Mutating a minibinder against a NUDIX hydrolase

The target was a NUDIX hydrolase, from a family of enzymes that cleave nucleoside diphosphate derivatives. The site lay across helices and neighbouring loops, with a mixture of charged and nonpolar side chains.

The target sequence was: MPRSLKTAEIEKNSHLDYFNIAVSVDCVIFGYDNKELKVLLIKSDLEEFTGLWSLLGDLVRLDEDIESAPYRVLKERTGLDDVYLDQVYTFGDLGRHPSGRVITTAYYSLIDIKHQLKLTHNELHWHKVNDIRKLAFDHKNILDRSLERLREQVMEHPIIFNLLPEKFSLRELQDLYQAILGVNLDRRNFRKKIAHKDWLLDLDEMENDVPHRPGKLYKAKTQFRKNPGKRKTNRAEARSLID

The starting minibinder, 77 residues long, was: MLEEFRRAARRIIEEFMRRYGLSYSGGDPEVVLELLRIARRYAARWFFNGDNEESFERSLRELRRSLEEFLERYRRR

Co-folded model of the target and the binder:
């Protein structure tokens, strides 16, 4: 190793080290399948995390707004456009990245596994959220914080429908709420609460080919089916999450 | 109302945080996060399953008990 390695060590200990901070984004991509909330993970290719899974992420580019970065990461890794994204929190603990000083801003996404994504890479795999004990980097903490953000958001905002097909039954909706919130919900009270929010259209159709008594089908009202895309994160809800 | 429950739960969490010497910016952030997770489970349960004054007070009493049980177990470790 020539003189440049010794020079790099000196610069690493200098005042200029405070100016060499990288910024990244990490995406918690939620899906729902077989009554289980799942997250899309990728095998880590770093030696420090051999055998561990990680969230999908990348460094923010010099010519890129931070809020654009998670859309690029999703597009490059999954081919998806126009997905739901919401900012969770900024993680900047010392030592969280083995290669240097990296601060990351976490986002979560909601996608319908069956209709929005066909995995084309062996590195990408859906994992049951409840089965995850450890991830590369600090990504388990990011996942946990993102799940809590999702839990707060689904109580008051019509975002949950991003995890369902266009048409669904109230039974399916309740199962999804229970999977996200981790609580058992009373059927009668749940249906009253959902009806009061006035988010749904009755389709005058029934479920088909189900192993139980068929239920009525619904869809989200048009104004609630639009993915917010690149709109700003909900600052008020982020404050509520901390307060 | 859900907001009212959240405010009451936050006051309870702040009371326990003072009692156990915890803060949002210091100490172990995973402990504070778990207090918040417990409170959110009770808020969701109350909102969807009860949503009346008697169940409101009962749910807050149960929340207090759950927070204390968690913190006592944590402190022993």
């Amino acid at each position: 190793m020539p003189r440049s390695l010794k020079t790099a060590e000196i610069e690493k200990n200098s005042h200029l080290d405070y100016f060499n901070i990288a910024v990244s984004v990490d995406c918690v991509i939620f899906g729902y399948d077989n009554k289980e909330l799942k997250v899309l993970l990728i095998k880590s290719d770093l030696e420090e995390f051999t055998g561990l899974w990680s969230l999908l992420g990348d460094l923010v580019r010099l010519d890129e707004d931070i809020e654009s970065a998670p859309y690029r990461v999703l597009k490059e890794r999954t081919g998806l456009d126009d997905v739901y994204l919401d900012q969770v929190y900024t993680f900047g603990d010392l030592g969280r990245h083995p290669s240097g000083r990296v601060i990351t801003t976490a986002y979560y996404s909601l996608i319908d596994i069956k209709h929005q994504l066909k995995l084309t890479h062996n590195e990408l795999h859906w994992h049951k959220v409840n089965d995850i004990r450890k991830l590369a980097f600090d990504h388990k903490n990011i996942l946990d914080r993102s799940l809590e953000r999702l839990r707060e958001q689904v109580m008051e905002h019509p975002i949950i429908f991003n995890l369902l097909p266009e048409k669904f039954s109230l039974r399916e909706l309740q199962d999804l709420y229970q999977a996200i919130l981790g609580v058992n919900l009373d059927r009668r009270n749940f249906r009253k609460k959902i009806a009061h929010k006035d988010w749904l259209l009755d389709l005058d159709e029934m479920e088909n080919d189900v192993p139980h008594r068929p239920g009525k089908l619904y869809k989200a009202k048009t104004q609630f089916r639009k993915n917010p895309g690149k709109r700003k994160t909900n600052r008020a809800e982020a404050r509520s999450l901390i307060d | 109302m859900l907001e009212e429950f959240r405010r009451a739960a936050r006051r309870i969490i702040e009371e326990f945080m003072r009692r156990y010497g915890l803060s949002y910016s210091g100490g172990d952030p995973e402990v504070v996060l778990e207090l918040l997770r417990i409170a959110r489970r009770y808020a969701a349960r109350w909102f969807f399953n009860g949503d009346n004054e008697e169940s409101f007070e009962r749910s807050l009493r149960e929340l207090r008990r759950s927070l204390e049980e968690f913190l006592e177990r944590y402190r022993r470790r």

Nothing was measured at the bench; all structures and all changes in binding were a model's predictions.

In the starting complex, the binder's second helix made most of the contacts. Its Leu33 and Arg37 lay against target Arg145 and Glu148, respectively, and its Arg40 formed salt bridges with target Glu148 and Glu152. Further along, binder Ala44, Phe47 and Phe48 gathered around target Met155, while binder Asn49 hydrogen-bonded to the backbone of a target loop. From the first helix, binder Leu2 met target Met155 and binder Arg6 paired with target Glu156. Each variant was made from the best design so far, the incumbent.

The first mutation, Glu3→Met in the first helix, left predicted affinity about the same. Binder Glu3 had sat near the like charge of target Glu156, which the methionine only grazed. Removing that apparent repulsion seemed to buy little, and the starting design stayed.

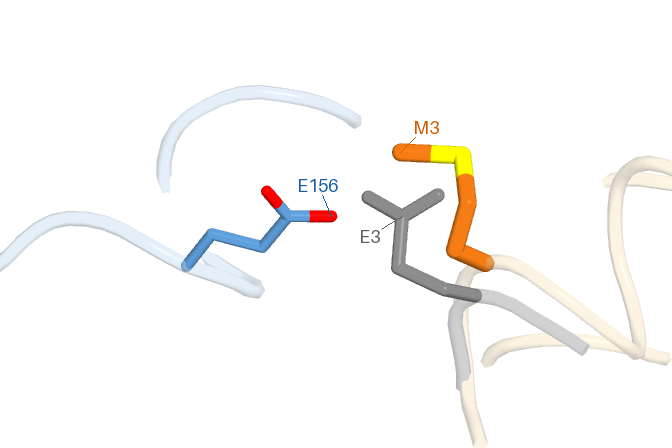
Binder Glu3→Met beside target Glu156, with the old side chain gray, the new one orange and the target blue. Each close-up shows one of several predicted models, with close polar atoms joined by dashes; the text follows the consensus of the predictions, so the two can differ.

Leu2→Ile with Ala44→Glu decreased predicted affinity sharply. Both original residues had rested on target Met155, and the variant could not be placed reliably on the target. A carboxylate may have been too large and polar for the alanine's space, though the β-branched isoleucine could also have contributed.

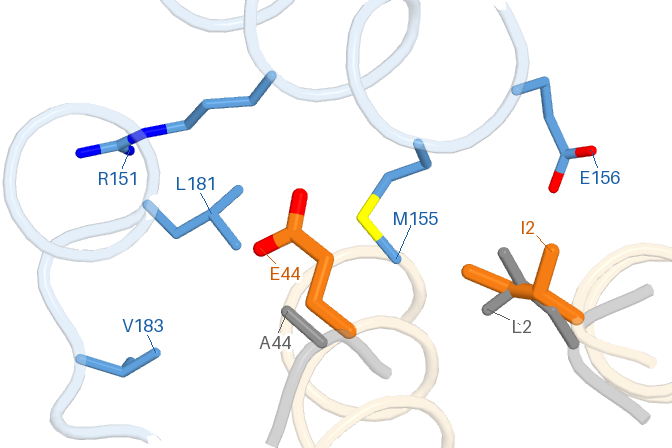
Binder Leu2→Ile and Ala44→Glu with target Arg151, Met155, Glu156, Leu181 and Val183.

Combining Tyr24→Arg and Phe48→Gln brought a large decrease in predicted affinity. Binder Tyr24, in a loop, had only brushed target Ile242, whereas Phe48 had nestled among target Met155, Tyr177, Leu181, Leu185, Phe190 and Lys193. No dependable complex emerged. A polar amide in that largely hydrophobic pocket was the likelier culprit, although the mutations were not separated.

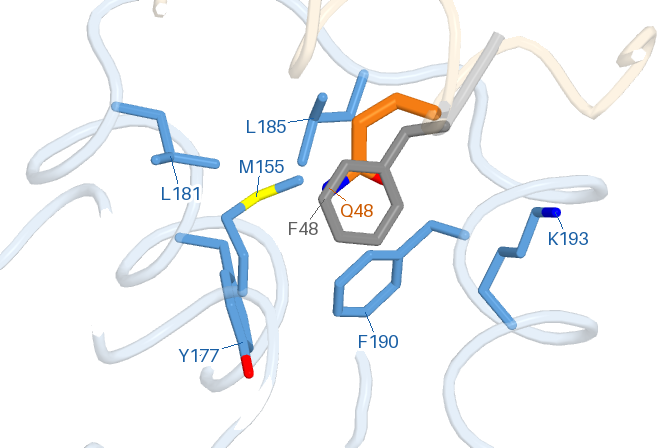
Binder Phe48→Gln, overlaid on the incumbent's pose, among target Met155, Tyr177, Leu181, Leu185, Phe190 and Lys193.

With Arg10→Val, predicted affinity was essentially unchanged. The arginine, in the first helix, had no persistent partner on the target. Valine reached target Leu241 and Ile242, and binder Leu36 also picked up Leu241. These contacts with the very end of the target chain apparently added little, and the mutation was not kept.

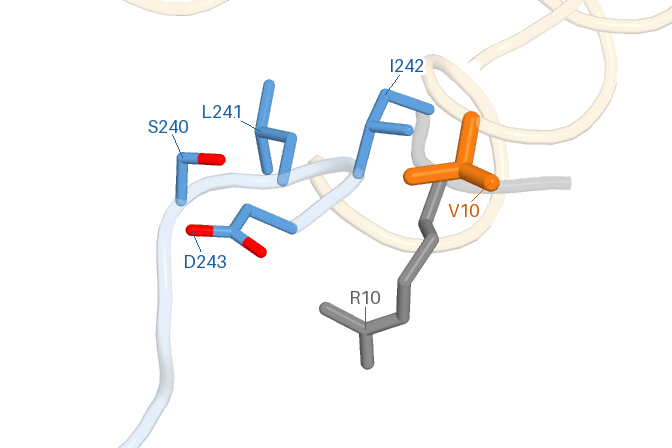
Binder Arg10→Val near target Ser240, Leu241, Ile242 and Asp243.

Phe48→Asp on its own decreased predicted affinity greatly. The ring's contacts around target Met155, Tyr177 and Phe190 gave way to no well-defined binding mode. This isolated the importance of binder position 48: a short, charged side chain presumably left the pocket unfilled and was costly to strip of water.

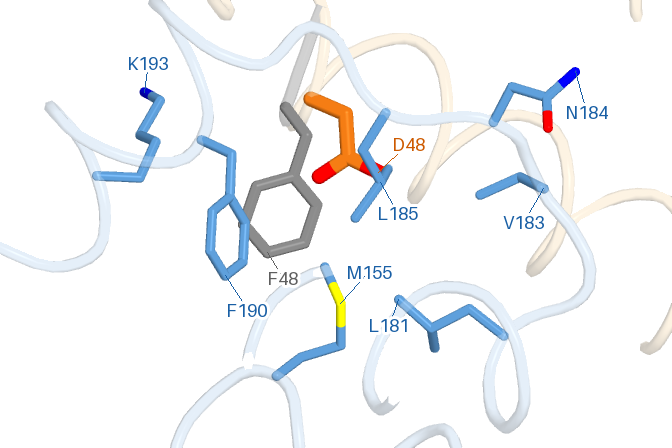
Binder Phe48→Asp, overlaid on the incumbent's pose, with target Met155, Leu181, Leu185, Phe190 and Lys193.

When Leu2→Ile was paired with Asp51→Gln, predicted affinity decreased steeply. Binder Asp51, in the loop after the second helix, had formed a salt bridge with target Lys193, which neutral glutamine could not reproduce. The variant's placement was uncertain, however, and Leu2→Ile, beside target Met155, had now appeared in two large decreases, so either mutation could have been responsible.

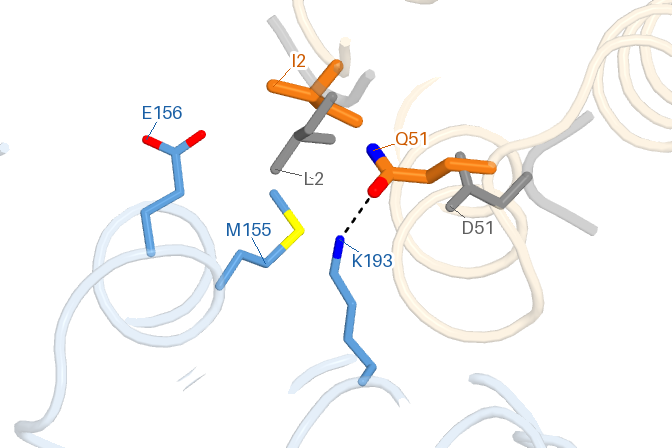
Binder Leu2→Ile and Asp51→Gln with target Met155, Glu156 and Lys193.

Arg40→Lys made no appreciable difference to predicted affinity. Lysine gave up the salt bridges to target Glu148 and Glu152 and scarcely reached Glu148. Elsewhere, binder Phe47 gained target Lys197, and binder Asp51 lost its packing against target Lys193. The arginine's salt bridges thus seemed dispensable, but the starting design remained the incumbent.

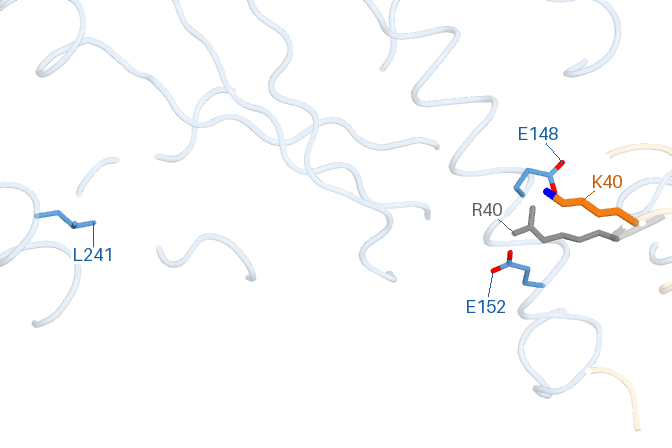
Binder Arg40→Lys with target Glu148, Glu152 and Leu241.

Leu33→Phe increased predicted affinity and gave a new incumbent. Where the leucine, early in the second helix, had touched only target Arg145, the ring spread over Asp144, Arg145 and Glu148. Its broad face probably covered the aliphatic portions of these charged side chains more fully. Binder Phe47 also gained target Lys197, while binder Arg37 came near the like charge of target Arg151.

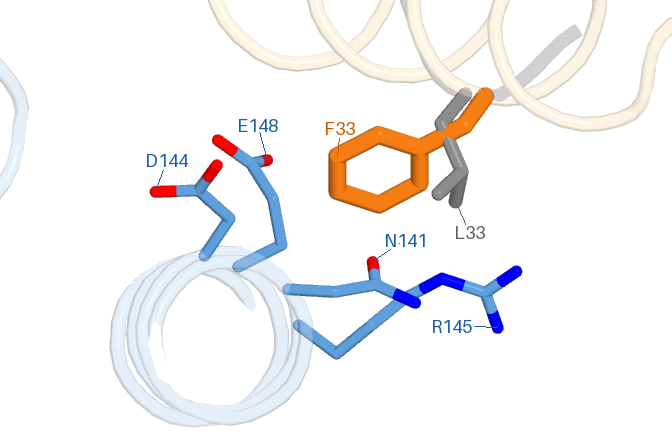
Binder Leu33→Phe with target Asn141, Asp144, Arg145 and Glu148.

After Phe47→Trp, predicted affinity held about level, and the incumbent stood. The indole kept target Met155 and Lys193 but not Lys197, so the larger ring found no new partner. Packing was also lost between binder Phe33 and target Asp144, and between binder Asp51 and target Lys193.

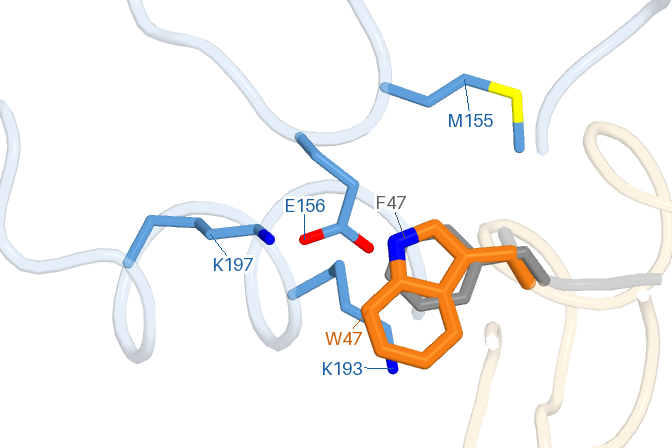
Binder Phe47→Trp with target Met155, Glu156, Lys193 and Lys197.

Arg40→Gln produced an increase in predicted affinity and was carried forward. Glutamine traded the salt bridges with target Glu148 and Glu152 for packing against target Arg151. A neutral amide may have suited this patch of mixed charge better than either arginine or lysine. Further along, binder Phe47 gained a backbone hydrogen bond to target Lys193, while binder Phe48 and Asp51 lost packing against target Met155 and Lys193, respectively.

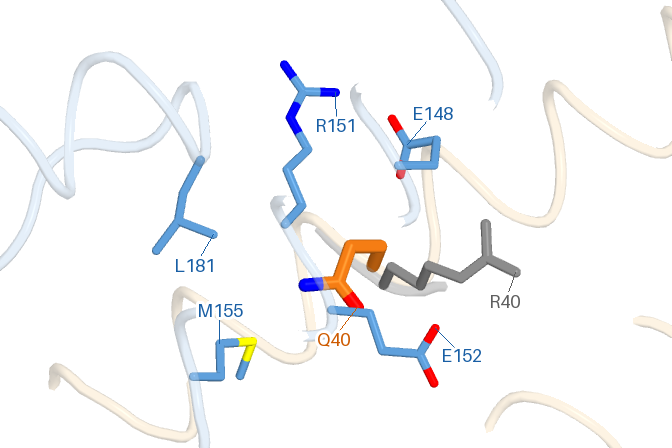
Binder Arg40→Gln with target Glu148, Arg151, Glu152, Met155 and Leu181.

The variant carrying Gln40→Val and Phe48→Asp showed a large decrease in predicted affinity. Binder Gln40 had lain against target Arg151 and Phe48 in the hydrophobic pocket, but now no convincing arrangement was found. Aspartate at 48 had already done as much alone, so this said little about valine at 40.

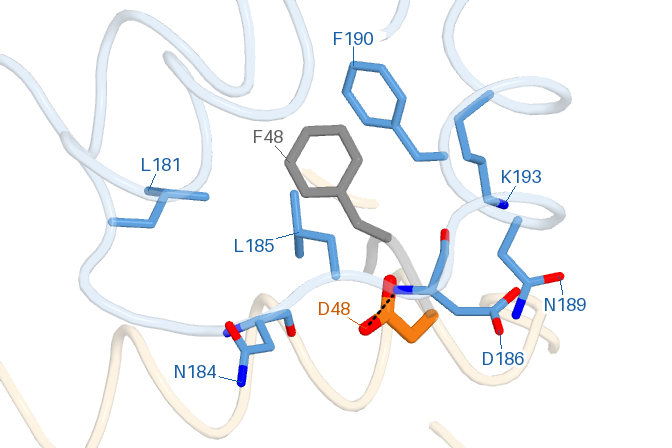
Binder Phe48→Asp with target Leu181, Leu185, Asp186, Phe190 and Lys193.

Asp28→Thr together with Arg37→Ala increased predicted affinity, and both joined the incumbent. Binder loop position 28 had no lasting target contact before or after. Binder Arg37 had paired with target Glu148 but also sat near target Arg151, which alanine merely skimmed. Relief of that repulsion was plausible, though neither mutation was tested alone. Binder Pro29 gained target Asn141 and binder Arg41 gained target Gly182, while binder Phe48 lost target Leu181.

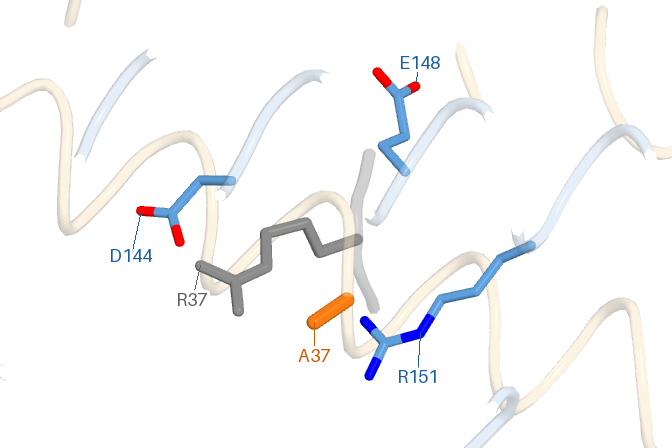
Binder Arg37→Ala with target Asp144, Glu148 and Arg151.

With Ser25→Thr, Phe33→Tyr and Phe47→Gln, predicted affinity decreased markedly. Binder Ser25 had hardly reached target Asp93, but Phe33 had covered target Asn141, Asp144 and Arg145, and Phe47 had lain across target Met155, Lys193 and Lys197. Losing the ring at 47 or adding a hydroxyl at 33 might have disrupted packing; without a reliable pose, the blame could not be assigned.

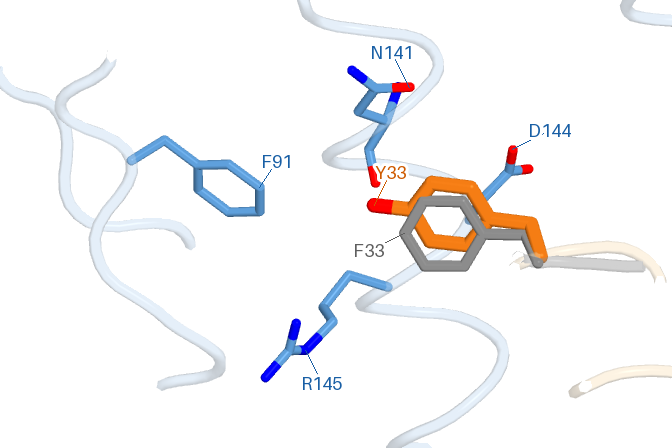
Binder Phe33→Tyr, overlaid on the incumbent's pose, with target Phe91, Asn141, Asp144 and Arg145.

Leu36→Val, Phe48→Trp and Leu71→Val jointly increased predicted affinity, and all were retained. Tryptophan kept target Tyr177, Leu185, Phe190 and Lys193 and added Met155, Ile194 and Lys197. Binder position 36 still met target Glu148, and position 71, in the third helix, made no regular target contact. Fuller occupation of the pocket was the natural reading, although the tryptophan was not isolated. Binder Gln40 also gained a hydrogen bond to the backbone of target Glu148, and binder Glu3 came near target Glu156 again.

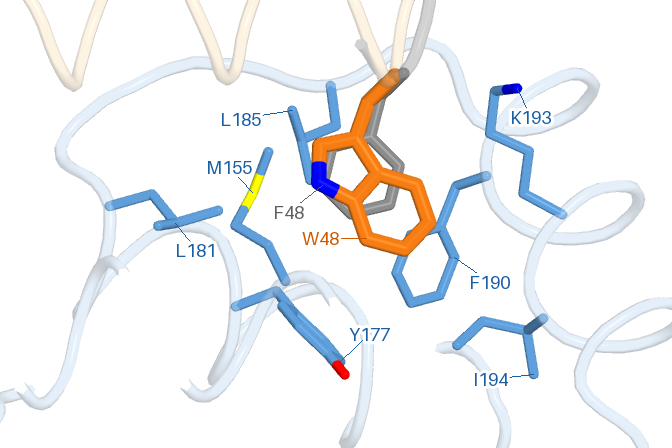
Binder Phe48→Trp among target Met155, Tyr177, Leu181, Leu185, Phe190, Lys193 and Ile194.

Pro29→Ala with Phe47→Trp scarcely moved predicted affinity, and neither was kept. Alanine, at the start of the second helix, loosened the proline's contact with target Asn141, while tryptophan met target Met155 and Lys193 just as phenylalanine had. Binder Arg6 lost its packing against target Glu152.

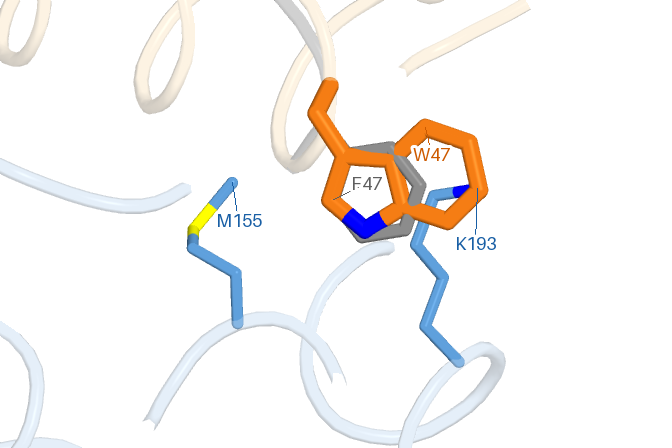
Binder Phe47→Trp with target Met155 and Lys193.

Tried alone on this incumbent, Phe47→Trp left predicted affinity much as it was and was set aside. Its target partners were again Met155 and Lys193, suggesting that phenylalanine already supplied the aromatic surface this spot could use.

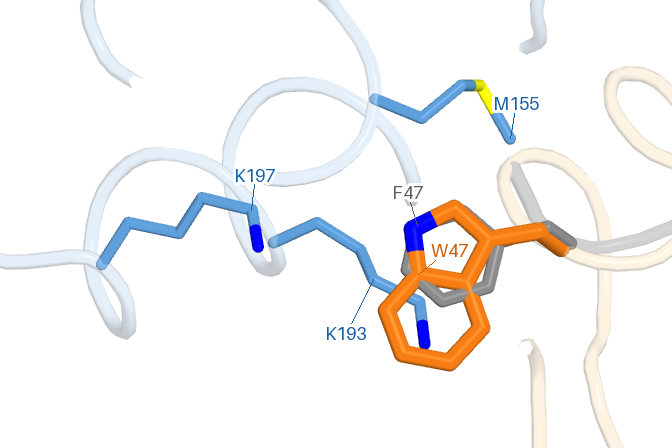
Binder Phe47→Trp with target Met155, Lys193 and Lys197.

Arg6→Asn, Phe47→Ala and Asp51→Gly together caused a steep decrease in predicted affinity. Binder Arg6 had hydrogen-bonded to the backbone of target Glu152 and paired with Glu156. Binder Phe47 had covered target Met155 and Lys193, and binder Asp51 had paired with that same lysine. The variant had no trustworthy pose, perhaps because several supports were shortened or removed at once.

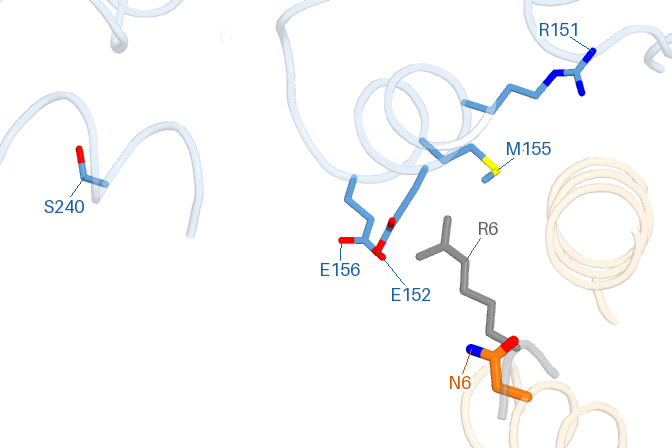
Binder Arg6→Asn with target Arg151, Glu152, Met155 and Glu156.

For Ser25→Ala with Gln40→Glu, predicted affinity decreased greatly. Binder position 25 lost only a glancing contact with target Asp93. At 40, the hydrogen bond to the backbone of target Glu148 and the packing against Arg151 gave way to a carboxylate near target Glu152. Charge repulsion and the loss of the amide's hydrogen-bond donor probably explained the result, though the mutations were not separated. Binder Leu2 also lost contact with target Glu156.

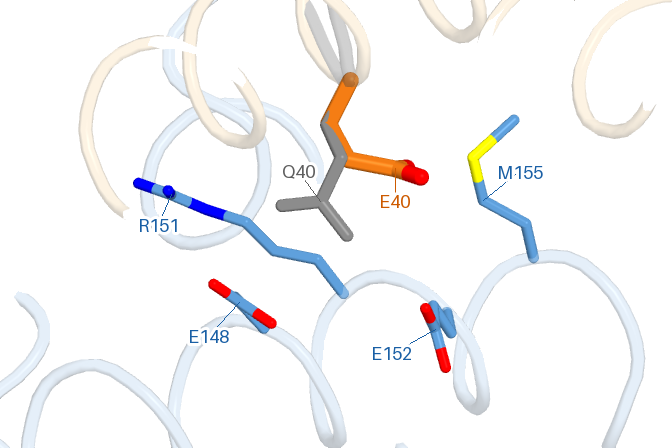
Binder Gln40→Glu with target Glu148, Arg151, Glu152 and Met155.

The best design overall was the incumbent carrying Asp28→Thr, Leu33→Phe, Leu36→Val, Arg37→Ala, Arg40→Gln, Phe48→Trp and Leu71→Val. Its predicted affinity was far above that of the start, and its interface was modelled with confidence.

Its sequence was: MLEEFRRAARRIIEEFMRRYGLSYSGGTPEVVFELVAIAQRYAARWFWNGDNEESFERSLRELRRSLEEFVERYRRR

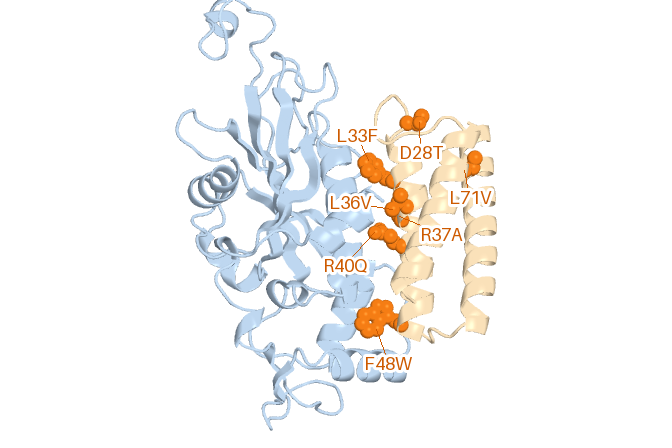
The whole final complex, with the target pale blue, the binder pale orange and side chains that differ from the start as orange spheres.

What the predictions favored against this target was a helix with aromatic anchors near both ends. Binder position 48 called for a large aromatic side chain in the pocket around target Met155, Tyr177, Leu185 and Phe190, with tryptophan in the best design. Position 33 preferred phenylalanine to leucine over target Asp144, Arg145 and Glu148, and position 47 accepted phenylalanine or tryptophan. Between the anchors, facing the mixed charges of target Glu148, Arg151 and Glu152, the predictions favored neutral residues: glutamine at 40 and, less certainly, alanine at 37. Around this core, the best design kept salt bridges from binder Arg6 and Asp51 to target Glu156 and Lys193, along with hydrogen bonds from binder Tyr24 to target Glu148 and from binder Asn49 to target Asp186 and Asn189.

The clearest thing to avoid for predicted affinity was aspartate at binder position 48. Glutamine there, glutamate at 40 or 44, isoleucine at 2, and loss of the ring at 47 or of the flanking salt bridges were also suspect, though each was seen only alongside other mutations.